Designing a nanobody against the ribonuclease P protein component

Let's begin with a tryptophan. It sits on a strand of our target, close to a phenylalanine on a neighbouring helix, and elsewhere in the same site runs a loop carrying serine, lysine and arginine. The target is the protein component of ribonuclease P from Flavobacteriales.

Here is the target sequence: MQNFKYPKEEKLKKTNEIALLFEKGKWRTCENLRIILLKDKPSLPIESSKFGVSVSKRYFKKAVHRNRVKRLLRECYRLHKDLYKESFGEKTLAMLFWVSPEMPQKFQDVEVQFIRLCQSQKK

And here is our starting binder, a nanobody of 117 residues: QLQLVESGGGLVQAGGSLRLSCTASGSSFIMGWFRQGPGKEREFVASIFTGDSVIYYVDSVKGRFTISRDNAKNTLYLQMNSLKSEDTAVYYCAAAKITGNSIITHWGKGTRVTVSS

The two are predicted to dock like this:
């Protein structure tokens, strides 16, 4: 079994990391997904990989709906971490967004988009 | 092209307050404030992500500064209270907008805040 964990040390929470991501990060898009990420490089070293998720009240007014979508996004990362690292790199800061008012019917509706997002980065 | 215009800067005594505004020519995905003090690199101040539920502040301004946005007016605010001399800087508005398959971060020209003792 591959590494399917999403431990707390991989969770993007620190304000300085989020600030750096907003200032220096690069955006990628796929269908209903948006990701902003910053790769490790000598001029701007990343000490450890961090991943975060966000869902706006603009799209879902009830917290229970936002939390369900957030759990689906985290599950995509957790289950496909090897593909994610292959696509974006071993050390990154990133935040993944769901940008649609349409509630996914099942995990696979989000998962397909996440896999496509990762695969579109292989150049 | 998304245009950002800051206003509300000025001279204020330590302990005083100012409210900065940033009017965007269209809607944006994420908005935030950065500042650059004399002889210093630009630093993050505060951001508000899509929806009003994800707000971040740099530690040095927590409890003193409040970021907010009015989506109907496409306007970002920064309420700055209990100002200190180290808050002296040019304050820049930043916004990320989705354009086709990409998201582009736009920057304003800045508004100057000077805090005197």

Every structure we discuss, and every gain or loss in binding, is a computational estimate rather than a measurement. Numbering runs sequentially along each chain and follows no antibody scheme. Substitutions are always in the binder, and each variant is built on the best design so far, which I'll call the parent sequence.

1. We start with p.Asp52Ser and p.Ile103Leu together. Asp52 only grazes target Lys57, while Ile103 rests against target Trp27, Thr29 and Arg34. Predicted binding by this variant trails that of the parent sequence. No reliable bound arrangement emerges, so we can neither inspect new contacts nor divide the blame. Both substitutions are dropped.

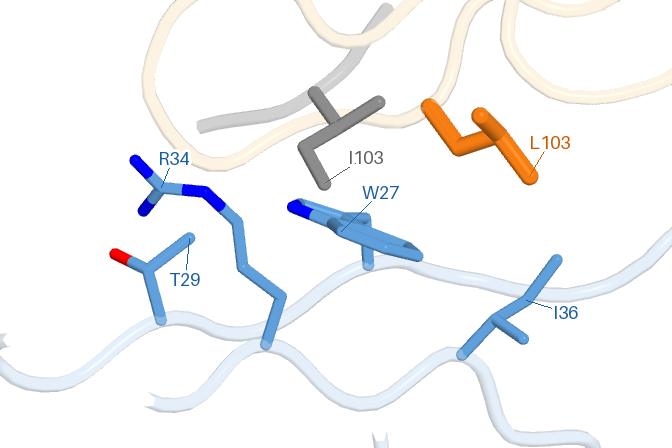
Here is p.Ile103Leu beside target Trp27, Thr29, Arg34 and Ile36, with the old side chain gray, the new one orange and the target's residues blue. These views use one predicted model apiece and draw its polar contacts as dashes; the text goes by what most predictions agree on, which may be fewer bonds.

2. Next come p.Phe29Tyr and p.Ile30Arg, in the first binding loop. Phe29 lies against target Trp27, Phe97 and Val99, and Ile30 against target Phe22 and Trp27. What the pair does to modelled binding is reduce it, and the parent sequence stays. The variant cannot be placed with confidence. A charged arginine may be unwelcome between aromatic rings, although this pair doesn't isolate that effect.

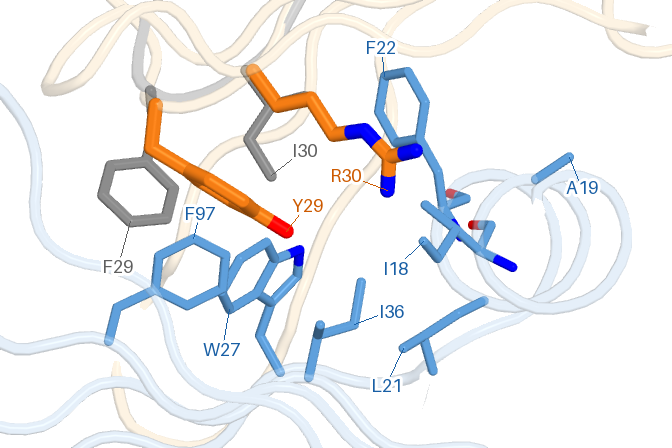
The p.Phe29Tyr and p.Ile30Arg variant is laid onto the earlier design's pose, near target Phe22, Trp27 and Phe97.

3. Now take p.Ala96Ile, at the base of the third binding loop, where alanine's methyl group meets target Trp27. This variant is predicted to lose affinity, and we leave it behind. There is no dependable complex to examine, but a branched side chain may need more room than the tryptophan allows.

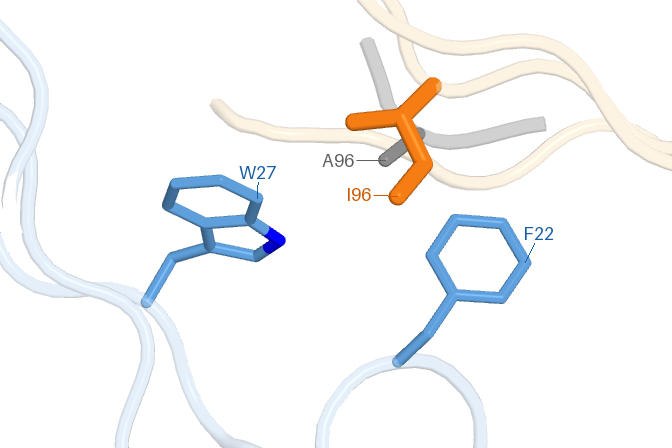
We see p.Ala96Ile with target Phe22 and Trp27.

4. With p.Gly32Val, a side chain appears where glycine just brushes target Phe22. In its presence, computed binding appears diminished, so glycine stays. The variant's placement is uncertain. My inference is that having no side chain here leaves space for the target's ring.

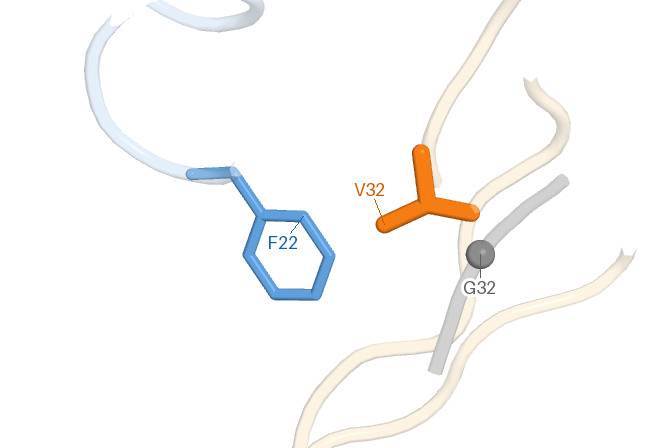
This view shows p.Gly32Val next to target Phe22.

5. Here we combine p.Phe49Arg with p.Ile103Leu. Phe49 contacts target Ile18, Met95 and Phe97, and Ile103 still meets target Trp27, Thr29 and Arg34. Predicted affinity decreases relative to the parent sequence, and neither is kept. We get no trustworthy bound structure. Putting a charge against that greasy patch is plausibly costly, but the leucine may contribute too.

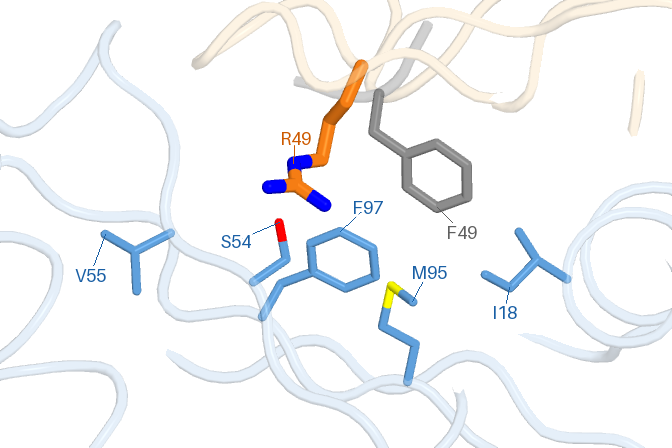
The variant with p.Phe49Arg is superimposed on the earlier design's pose, by target Ile18, Met95 and Phe97.

6. Consider p.Gly51Asp, in the second binding loop, where glycine lightly touches target Ser56. The short version: better predicted binding, and a new parent sequence. Asp51 makes only glancing contacts, with target Ser54, Val55, Ser56, Lys57, Arg66 and Lys70, while binder Ile98 stops packing against target Arg34. Several of the aspartate's neighbours are positively charged, so general electrostatic attraction is a reasonable explanation, even without a salt bridge in this model.

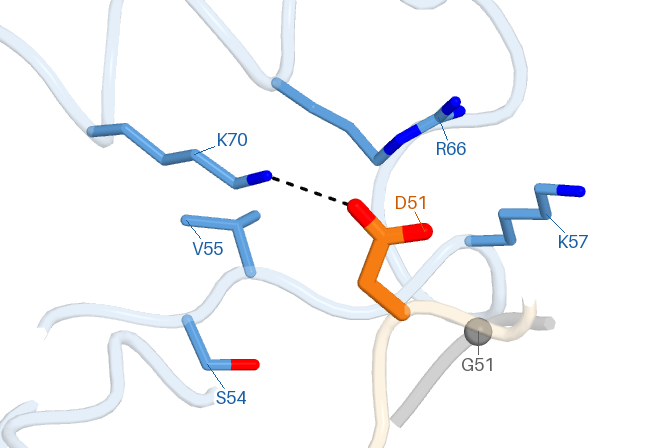
For p.Gly51Asp, the old binder is laid onto the new pose, with target Ser54, Val55, Lys57, Arg66 and Lys70.

7. The substitution p.Ser47Asp changes a serine that, in this parent sequence, skims target Ile18. Modelled binding falls far behind that of the parent sequence, so serine stays. No convincing complex is found. The nearby target surface is hydrophobic, and a carboxylate would probably give up water there without finding a charged partner.

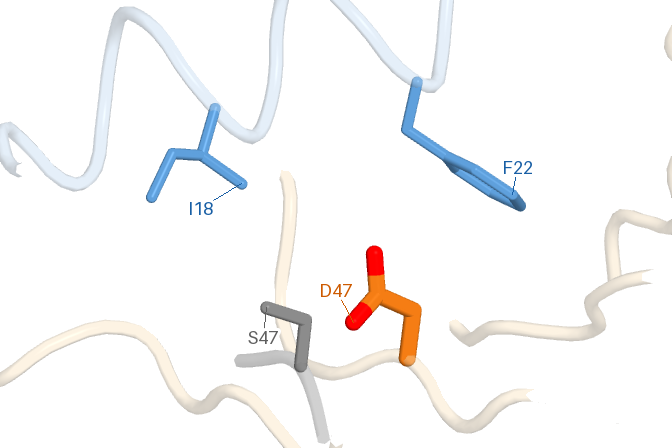
Here p.Ser47Asp appears with target Ile18 and Phe22.

8. We turn to p.Ile103Lys, replacing the isoleucine that leans on target Trp27, Thr29 and Arg34. Its predicted effect on binding is to reduce it, and we discard it. Where the lysine would sit is unresolved. It could be repelled by target Arg34, or simply fail to reproduce isoleucine's compact shape.

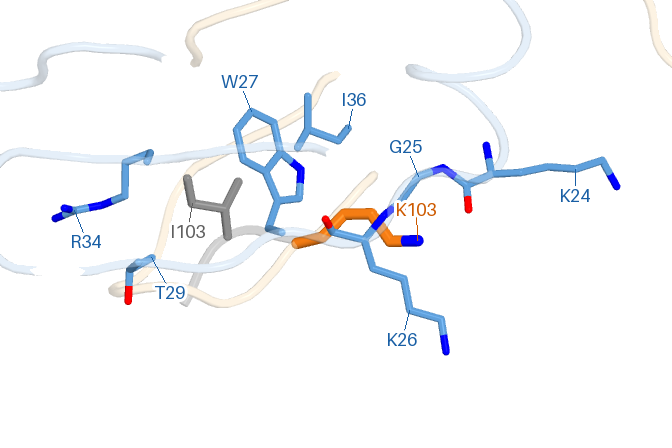
The p.Ile103Lys variant is overlaid on the earlier design's pose, near target Lys24, Lys26, Trp27, Thr29 and Arg34.

9. Now we pair p.Thr50Val with p.Ile103Ala. Thr50 packs against target Ser56 and makes a backbone hydrogen bond to it, while Ile103 spans target Trp27, Thr29 and Arg34. This variant loses affinity in the prediction and is set aside. Val50 keeps the packing without the hydrogen bond, and Ala103 reaches only Trp27. Elsewhere, binder Ile98 regains target Arg34, and binder Ile30 loses target Phe97. Both substituted positions give something up, so either could be responsible.

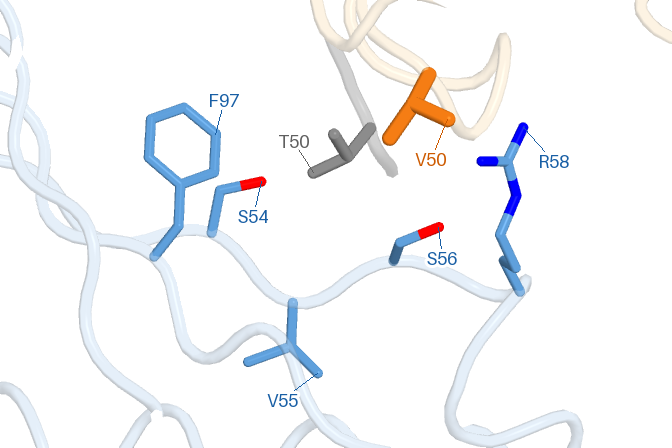
We see p.Thr50Val among target Ser54, Val55, Ser56, Arg58 and Phe97.

10. What about p.Ile103Leu alone, against those same target residues, Trp27, Thr29 and Arg34? With leucine present, modelled binding appears weakened, so isoleucine remains. The bound geometry is uncertain. Since these side chains are isomers, the result suggests that the position of the branch matters here, beyond hydrophobicity.

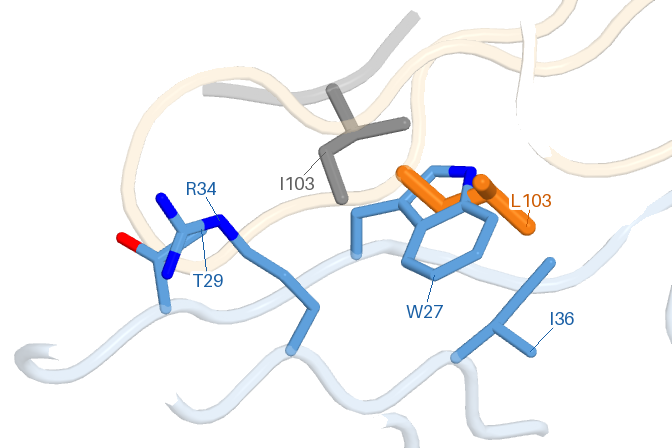
The p.Ile103Leu variant is placed on the earlier design's pose, beside target Trp27, Thr29, Arg34 and Ile36.

11. Next is p.Gly32Met, at the glycine that grazes target Phe22. Computed affinity drops sharply relative to the parent sequence, and we keep glycine. Methionine yields no credible placement. Taken with the valine result, this suggests that even a flexible hydrophobic side chain crowds the approach to the ring.

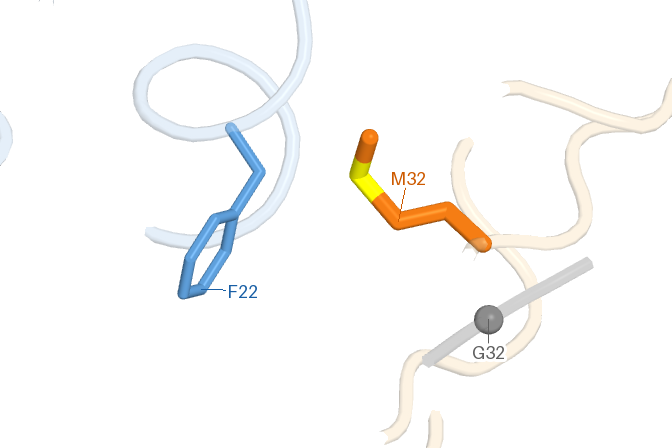
This is p.Gly32Met alongside target Phe22.

12. With p.Ile104Gly, we remove a third-loop side chain at a position that scarcely meets target Trp27. In short, binding is predicted to improve, and this becomes the parent sequence. Gly104 also makes little contact, but its surroundings change. Binder Ile98 gains a backbone hydrogen bond to target Arg34, and binder Thr105 a hydrogen bond to the backbone of target Phe22. In exchange, binder Ile30 leaves target Trp27, binder Ile103 leaves target Arg34, and binder Thr50 loses its backbone bond to target Ser56. Glycine's flexibility may let the loop settle more favorably.

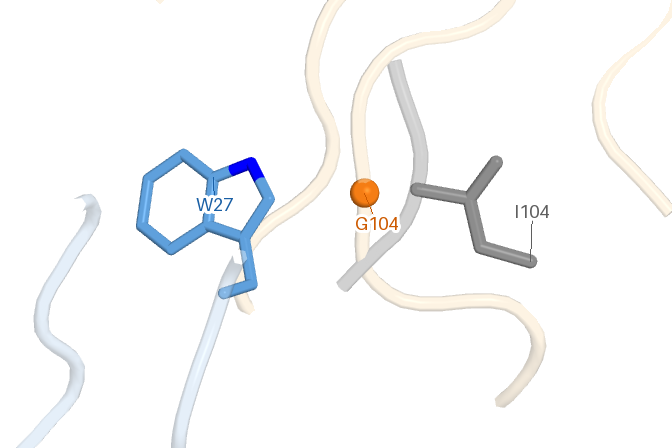
Here is p.Ile104Gly with target Trp27.

13. In the same loop, p.Ile98Leu alters a residue that now nestles against target Trp27, Phe97 and Val99 and makes that backbone bond to Arg34. Predicted binding surpasses that of the parent sequence, so we carry leucine forward. Its partners are exactly the same, and the contacts therefore don't explain the gain.

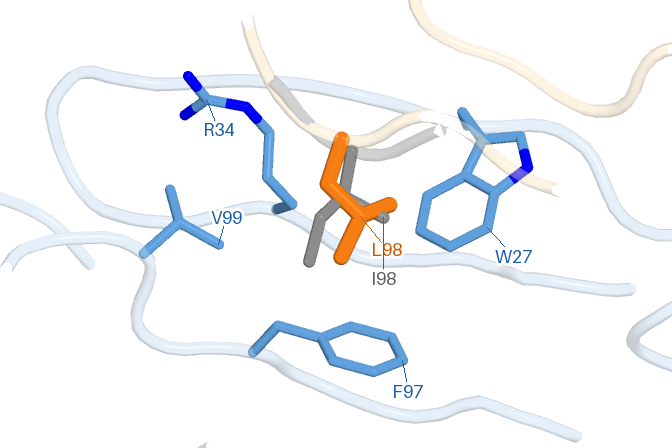
We see p.Ile98Leu among target Trp27, Arg34, Phe97 and Val99.

14. We return to the first loop with p.Phe29Tyr and p.Ile30Leu. By now Phe29 only brushes target Ser56 and Arg58, and Ile30 rests on target Phe22. What this pair does to computed binding is improve it, and both join the parent sequence. Tyr29 hydrogen-bonds to target Ser54 and the backbone of Ser56, and packs against Ser56 and Phe97. Leu30 retains target Phe22, while binder Leu98 adds packing with target Arg34. Tyrosine's hydroxyl is an appealing explanation, but we can't separate the two substitutions, and tyrosine fares differently alongside Arg30 in an earlier background.

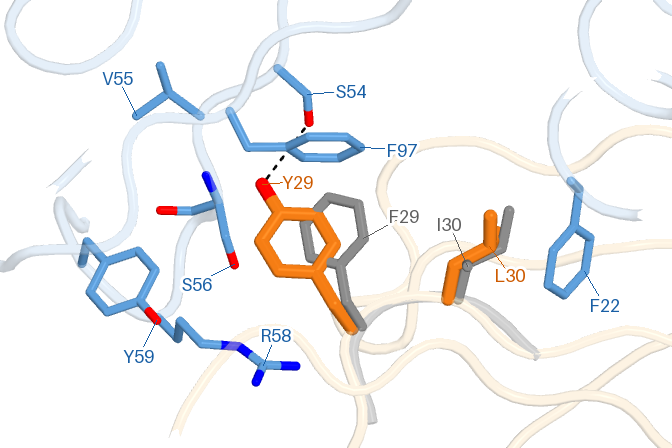
Both p.Phe29Tyr and p.Ile30Leu are shown, with target Phe22, Ser54, Ser56, Arg58 and Phe97.

15. Now p.Thr99Tyr puts a large ring where threonine sits against target Val99. This variant is expected to lose a great deal of affinity, and threonine stays. Tyr99 finds no stable contact. Binder Tyr29 also loses its packing and hydrogen bond with target Ser56, and binder Thr50 loses a hydrogen bond to target Arg58. The extra bulk may disturb how the other loops meet the target.

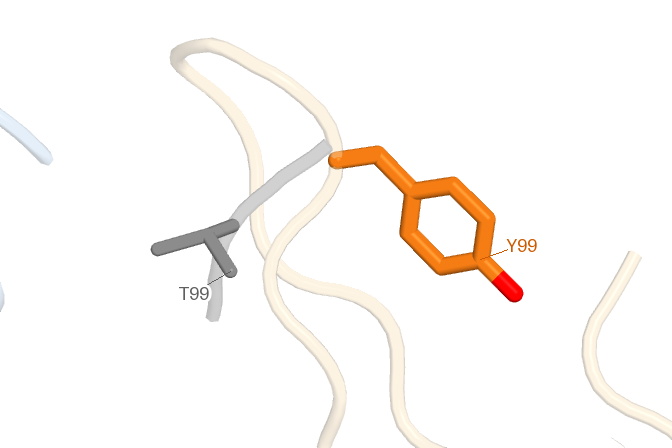
For p.Thr99Tyr, the old binder is laid onto the new pose, with no target residue near enough to draw.

16. Take p.Asp51Leu with p.Thr105Lys. At this stage Asp51 hydrogen-bonds to target Ser56 and lies against target Arg58, forming a salt bridge. Thr105 contacts target Phe22 and hydrogen-bonds to target Trp27. In the presence of both substitutions, predicted binding appears greatly diminished, and neither is retained. The complex can't be modelled confidently. Leucine cannot supply aspartate's polar interactions, and lysine may fit poorly beside the rings, so either could matter.

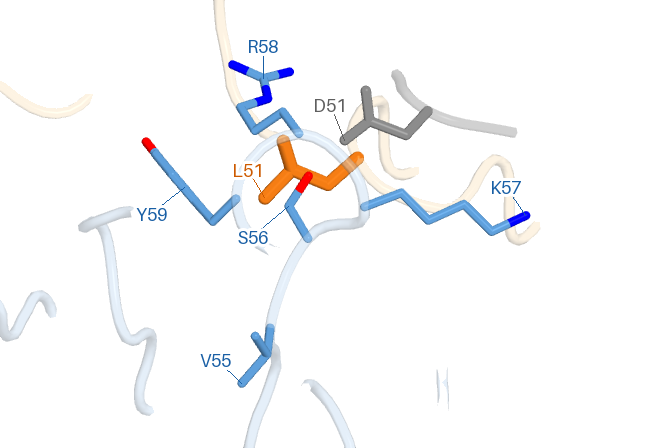
The variant with p.Asp51Leu is overlaid on the earlier design's pose, beside target Ser56, Lys57, Arg58 and Tyr59.

17. Here are p.Tyr29Trp and p.Asp51Gln. Tyr29 engages target Ser54, Ser56 and Phe97, and Asp51 holds target Ser56 and Arg58. Modelled affinity falls steeply relative to the parent sequence, which we keep. Trp29 packs against target Val55, Ser56, Tyr59, Phe97 and Val99, and Gln51 against target Ser56 and Lys57, but the hydrogen bonds and salt bridge at these positions are gone. Binder Ser28 and Thr50 also lose their bonds to target Arg58, and binder Leu98 its packing with target Arg34, although binder Thr105 gains a bond to the backbone of target Phe22. Broader packing apparently doesn't make up for this polar network.

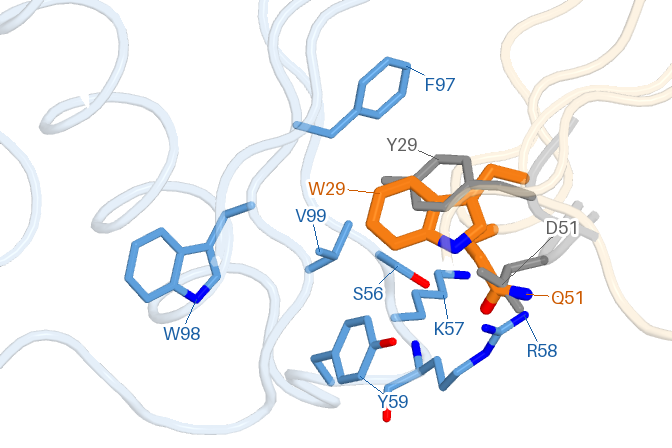
We see p.Tyr29Trp and p.Asp51Gln with target Ser56, Lys57, Arg58, Tyr59, Phe97 and Val99.

18. Consider p.Ser28Gly, at a first-loop serine that makes a backbone hydrogen bond to target Arg58. The short version: much worse predicted binding, so serine stays. Gly28 hardly reaches the arginine, binder Thr50 loses its own bond to it, and binder Leu98 loses packing with target Arg34. Glycine has the same backbone atoms, so I suspect that serine helps hold the loop in a shape that can use them.

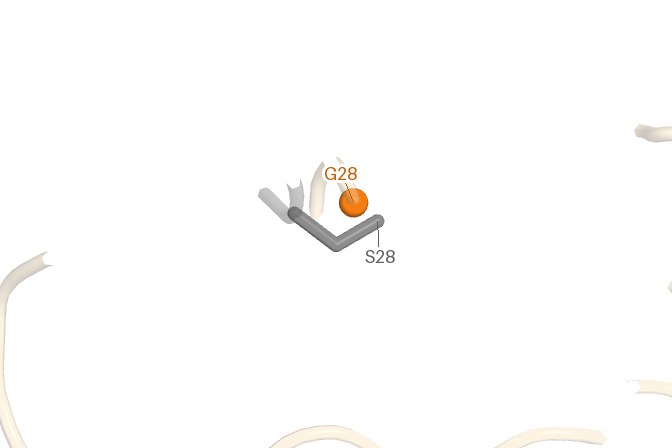
This is p.Ser28Gly, with no target residue close enough to be drawn.

The best design overall comes from variant 14 and carries p.Phe29Tyr, p.Ile30Leu, p.Gly51Asp, p.Ile98Leu and p.Ile104Gly. It is predicted to bind far better than the starting nanobody, and its interface is modelled with confidence.

Here is its sequence: QLQLVESGGGLVQAGGSLRLSCTASGSSYLMGWFRQGPGKEREFVASIFTDDSVIYYVDSVKGRFTISRDNAKNTLYLQMNSLKSEDTAVYYCAAAKLTGNSIGTHWGKGTRVTVSS

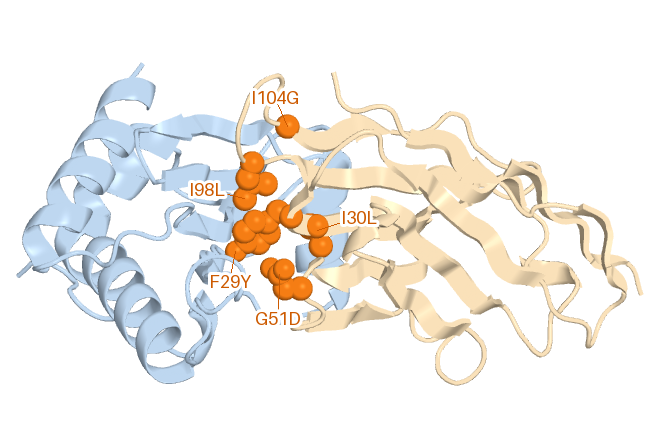
The whole final complex has the target in pale blue and the binder in pale orange, with side chains that differ from the start as orange spheres.

So what does this target want? Around target Ser54, Ser56 and Arg58, the predictions favor polar partners on the binder: serine at 28, tyrosine at 29, threonine at 50 and a negatively charged aspartate at 51. Across target Phe22, Trp27, Thr29, Phe97 and Val99, they favor modest, well-fitting side chains: leucine at 30 and 98, alanine at 96, isoleucine at 103 and threonine at 99 and 105, with glycine at 32 and 104. Binder Phe34, Phe44, Tyr56 and Trp107 cover the target's helix, and binder Arg42 forms a salt bridge with target Glu23, though no variant tests these.

The predictions argue against extra bulk at binder positions 32, 96 and 99, and against charge at 47 and 103. Paired substitutions suggest, less firmly, keeping 30 and 49 hydrophobic too. And they disfavor giving up the hydrogen bonds and salt bridge around target Ser56 and Arg58, even in return for broader packing.